The target is a DUF1579 domain-containing protein from Sphingomonadales.

Target sequence: MDLTGFWTGTYWYFDHSQPVVPFLANLDDQGGSLSGSISEPDLHFGTGMRLEAILVGLREGRRVNFAKAYDGAGPFAHRVDYNGSLSDDGKVIKGSWYLSGYWGAFEMSRELLELEEPAEESVEATLAMEFELK

The starting design is a 63-residue minibinder that meets the target with two helices.

Starting sequence: SEEEDEEEEEELERKFIAIVERLYEKYGEKDPEVYEAFVEMAYEYYMMLLKKLRRRNARRRRR

The target's site combines a strand surface, including F6, T8, T10, P22, L24 and R50, with a loop from E111 to P118 in which leucines lie among glutamates. Binder helix 1 runs mainly along the loop, while helix 2 crosses the strands and reaches the loop too. All structures and binding outcomes here are computed, not measured. Each trial mutates the incumbent, the best design so far, and is compared with it.

Trial 1 assesses L12→F/V34→A, and the variant is predicted to bind far less strongly than the incumbent. Binder L12, on helix 1, rests against target L115, and binder V34, on helix 2, against target P22. The variant has no reliable pose. One nonpolar contact may be crowded and the other underfilled, but the effects cannot be separated.

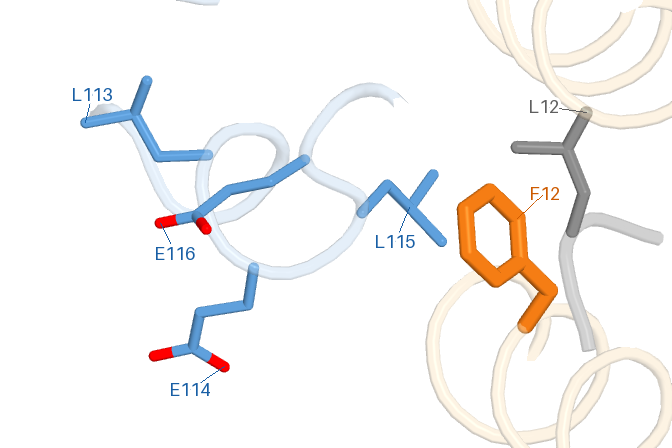
L12→F beside target L113 to E116, with the old side chain gray, the new one orange and target residues blue. Each close-up shows one of several predicted models, with close polar atoms joined by dashes; some don't hold up in repeat predictions, and the text doesn't count them.

In trial 2, V34→T performs worse than the incumbent in prediction. Threonine keeps valine's shape but swaps a methyl for a hydroxyl next to target P22, and the pose becomes uncertain. A proline ring offers no hydrogen bond, so this spot probably prefers a nonpolar partner.

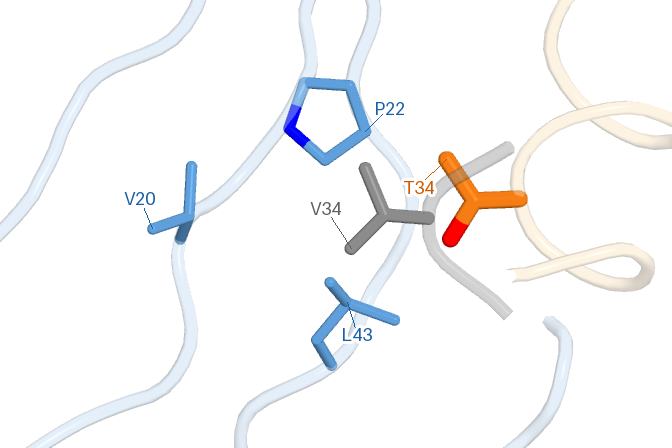
V34→T with target V20, P22 and L43.

Trial 3, L12→M/F16→Y, is flagged for a large predicted affinity loss. On helix 1, the leucine touching target L115 becomes more flexible, and the phenylalanine grazing target L113 gains a hydroxyl. Either might disturb the fit against the loop, but there is no dependable pose to show which.

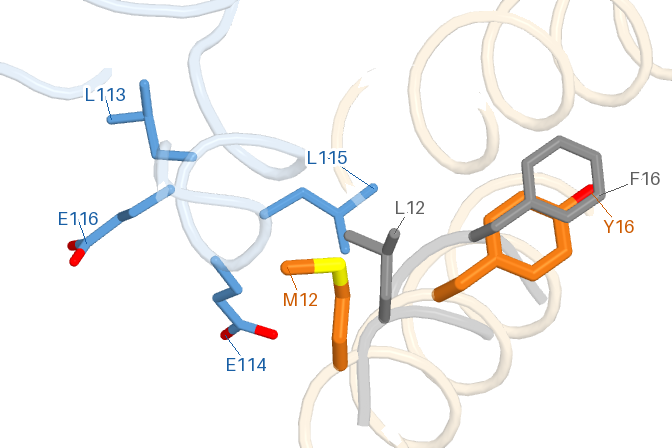
L12→M/F16→Y with target L113 to E116.

Trial 4, E11→R/D31→Q, gives a binder predicted to be tighter than the incumbent. Binder E11, on helix 1, sits close to the like charge of target E116, whereas R11 forms a salt bridge with it. Q31, in a binder loop, only brushes target V20, and binder R56 gains contact with target P118. Turning repulsion into attraction is the likeliest explanation, though it is not tested alone. Both mutations carry forward.

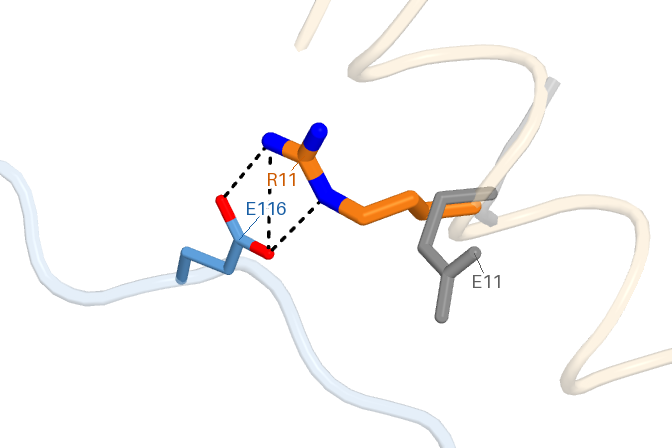
E11→R with target E116.

Trial 5 assesses M41→H/A42→M, and predicted binding is far weaker. Binder M41, in the middle of helix 2, lies against target P22, F23, L24, E40, P41 and R50, while A42 hardly reaches target L24 and L113. The variant cannot be placed reliably. A rigid, polar histidine may suit that broad patch poorly, though M42 could also contribute.

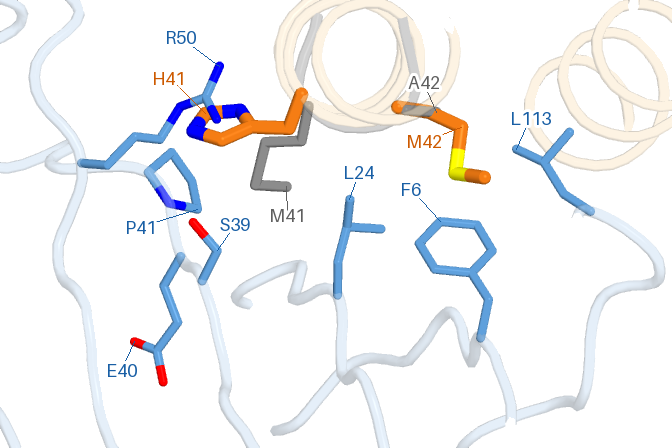
M41→H/A42→M laid onto the earlier design's pose, with target F6, L24, E40, P41, R50 and L113.

In trial 6, I19→Q fares far worse in prediction. Binder I19, on helix 1, leans on target E111 and L113, and glutamine leaves no trustworthy pose. A polar amide is probably a poor substitute for branched hydrocarbon here.

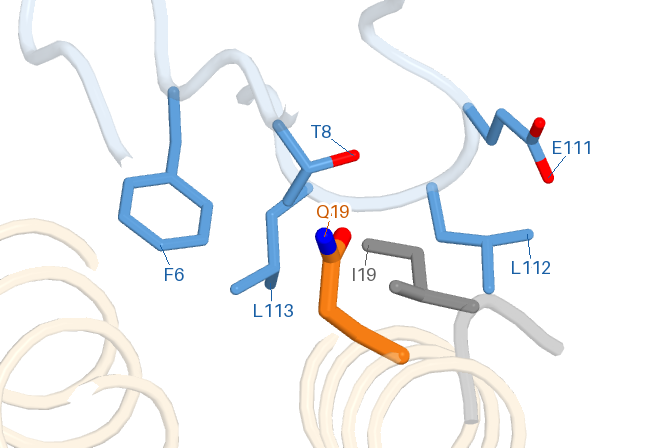
I19→Q with target F6, T8 and E111 to L113.

Trial 7, Y27→N/V34→E, is flagged for a large predicted loss. The mutations remove the helix 1 ring that covers target T10 and put a charge beside target P22. No convincing pose results. This agrees with a preference for valine at binder position 34, but losing the ring may matter too.

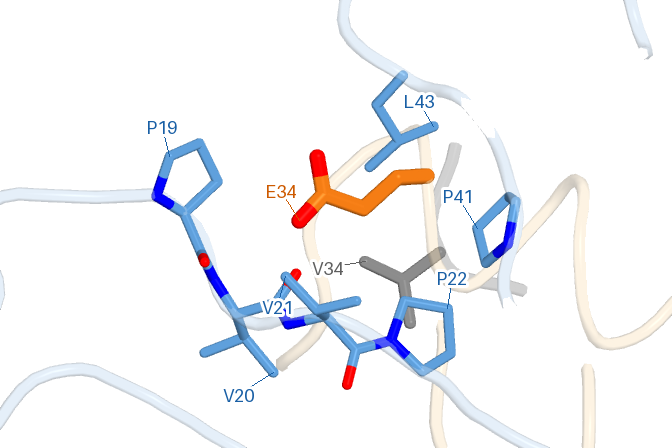
V34→E laid onto the earlier design's pose, with target V20, P22 and P41.

Trial 8, K26→R, gives a binder expected to be looser. In the incumbent, K26 on helix 1 makes a salt bridge with target E107, which arginine only skims. Contact with target F23 also passes from binder M41 to F38. The charge is unchanged, so the bridge seems to depend on lysine's geometry.

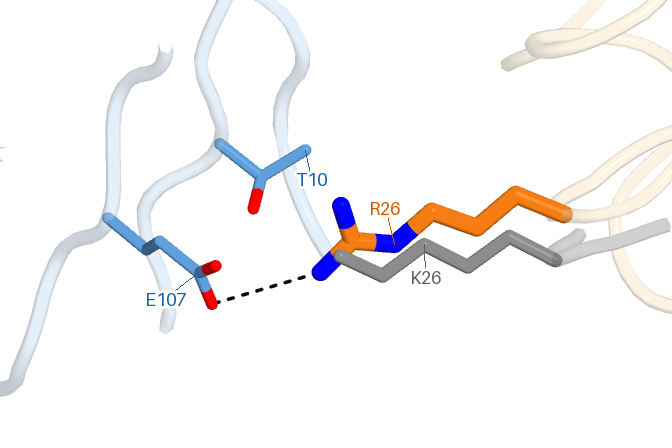
K26→R with target T10 and E107.

Trial 9 assesses A42→L, and the variant is predicted to bind far more strongly. Where alanine on helix 2 scarcely meets the target, leucine nestles against target F6 and L113. Binder F16 also settles onto L113, while binder Y45 loses some contact with target N26. Leucine appears to fill a hydrophobic gap between strand and loop, and this single mutation joins the incumbent.

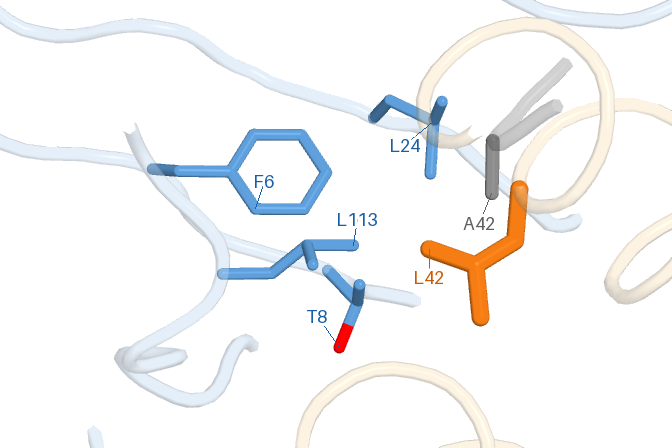
A42→L with target F6, T8, L24 and L113.

In trial 10, I17→L/M48→K performs about on par with the incumbent in prediction. Neither position, on helix 1 and helix 2 respectively, holds a lasting target contact before or after, which probably explains the tolerance. The mutations are not kept.

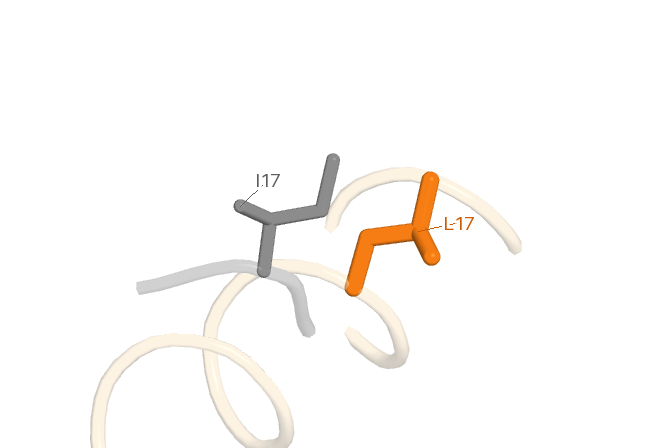
I17→L, with no target residue near enough to draw.

Trial 11, F38→E/R56→M, is flagged for a large predicted loss. Binder F38, on helix 2, spreads over target T8, G9, T10, P22 and L24, whereas R56 only grazes target E116 in this incumbent. The variant's pose is unreliable. Burying a carboxylate on the strands is the likelier cause, though not an isolated one.

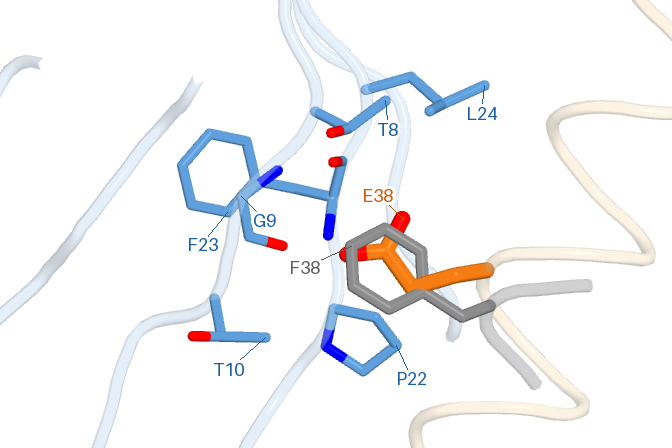
F38→E with target T8 to T10 and P22 to L24.

Trial 12, K26→I/E40→F, gives a binder predicted to be far looser. Isoleucine cannot keep the salt bridge to target E107, and phenylalanine replaces a helix 2 acid just within reach of target R50. Both remove favorable charge pairings, but with no credible pose their shares are unknown.

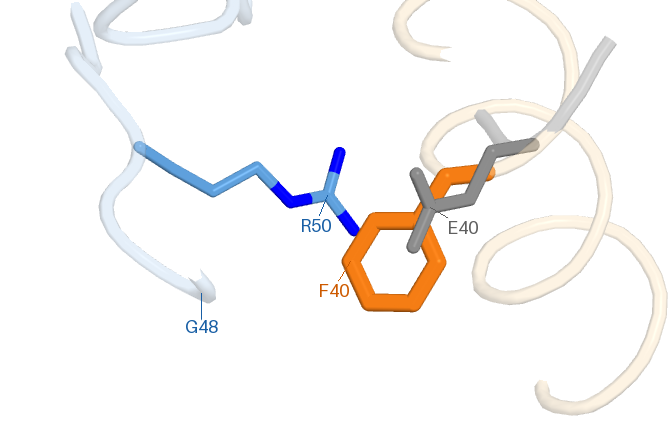
E40→F with target G48 and R50.

Trial 13 assesses F38→L/Y45→R, and predicted binding is about as strong as the incumbent's. Of the phenylalanine's contacts, L38 retains only target P22. Further along helix 2, R45 keeps tyrosine's contacts with target F6 and L113 and hydrogen-bonds to N26 and the L113 backbone. Binder L12 and Y46 lose touch with L113. The hydrogen bonds may offset the lost packing, and the incumbent stays.

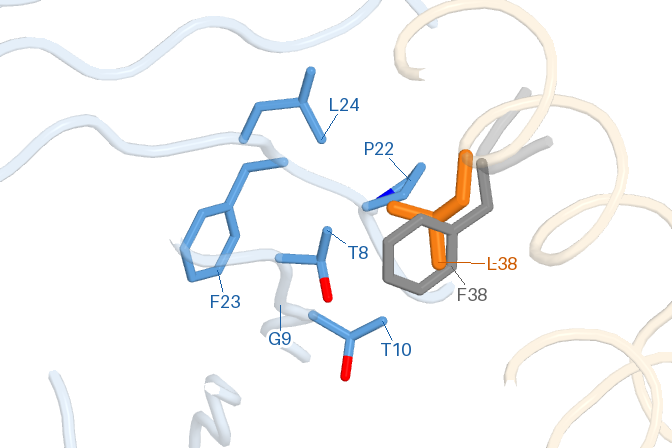
F38→L with target T8 to T10 and P22 to L24.

In trial 14, L42→F/E44→S performs far worse in prediction, leaving the pose in doubt. Phenylalanine may overfill the space by target F6 and L113, and serine gives up helix 2's salt bridge to target R50. Either could account for the result.

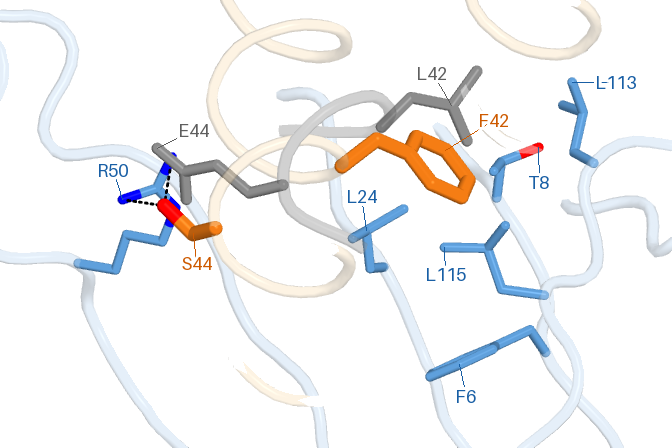
L42→F/E44→S with target F6, L24, R50 and L113.

Trial 15, I19→V/M41→L, is flagged for a predicted affinity gain. Binder V19 keeps target E111 but no longer reaches L113, and L41 keeps all of methionine's partners. Binder Y45 gains contact with target L24 and a hydrogen bond to the L113 backbone, while Y46 leaves L113. More compact nonpolar side chains may let the helices seat better, though neither mutation can be credited alone. Both carry forward.

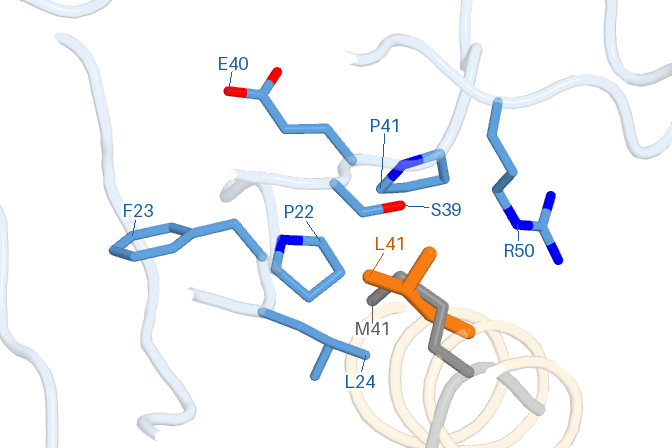
M41→L with target P22 to L24, E40, P41 and R50.

Trial 16, K15→Y/Y27→F, gives a binder expected to be far looser. On helix 1, Y15 gives up lysine's salt bridge to target E116 and contact with L112, gaining F6 and E111, including a hydrogen bond to the E111 backbone. F27 still covers target T10 but cannot hydrogen-bond to it. The pose shifts, and binder R11, L12 and F16 lose target E116, L115 and L113 respectively. New contacts, including binder F16 with target F6 and L42 with target L24, apparently fail to compensate.

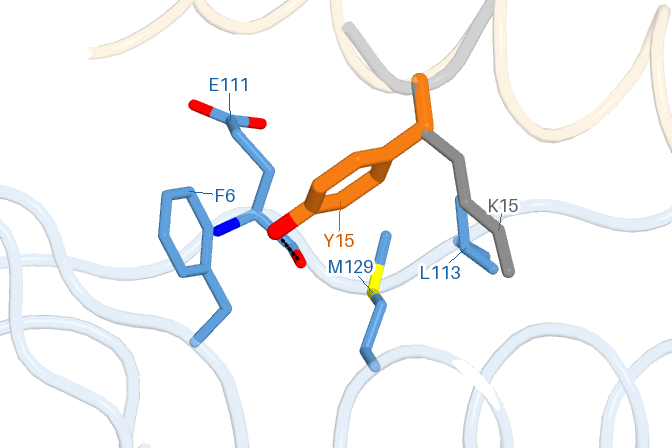
K15→Y, with the old binder laid onto the new pose, beside target F6, E111, L113 and M129.

Trial 17 assesses K26→H, and predicted binding is far weaker. Histidine, shorter and mostly neutral, loses the bridge to target E107 and meets L112 instead, as does binder V19. The pose moves, parting binder R11 from target E116, L12 from L115 and K15 from L112. The lysine probably helps hold helix 1 in register.

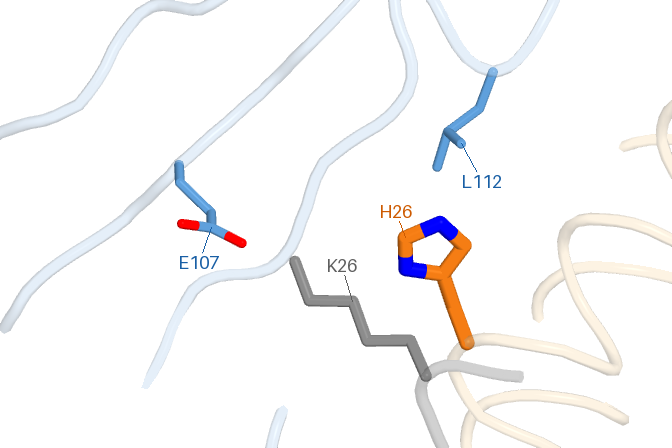
K26→H with target E107 and L112.

The best design is the trial 15 variant, carrying E11→R/I19→V/D31→Q/M41→L/A42→L. It is predicted to bind far better than the start, with a confidently modelled interface.

Final sequence: SEEEDEEEEERLERKFIAVVERLYEKYGEKQPEVYEAFVELLYEYYMMLLKKLRRRNARRRRR

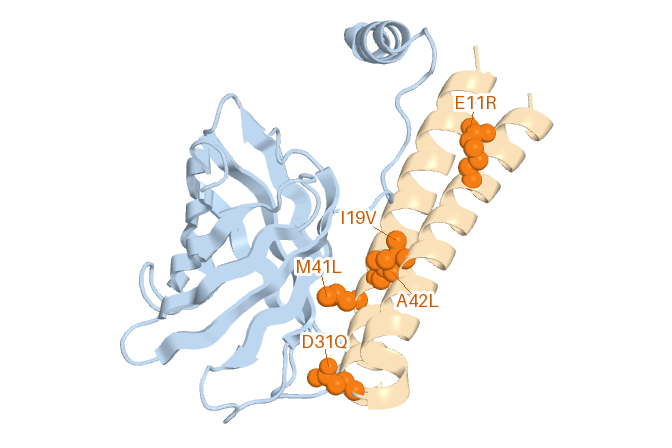
The final complex, with the target pale blue, the binder pale orange and side chains that differ from the start as orange spheres.

Against this target, the predictions favor a nonpolar center with matched charges around it. On binder helix 2, leucine at 42 fills the space by target F6 and L113, the clearest single gain. L41 and F38 cover the strands, V34 sits by target V20, and Y45 combines packing with hydrogen bonds. Leucine at 38 with arginine at 45 does about as well where tested. Binder L12, F16, L49 and L53 meet the loop's leucines, and position 19 suits a branched nonpolar residue.

Around that center, the predictions favor binder R11 and K15 facing target E116, R22 facing E111, lysine specifically at 26 facing E107, and E44 facing R50, with Y27 hydrogen-bonding to target T10. They argue against polar residues at binder 19 and 34 and against replacing K26. On the weaker evidence of paired mutations, they also disfavor an acid at 11 or 38, histidine at 41, phenylalanine at 42 and replacing L12 or K15.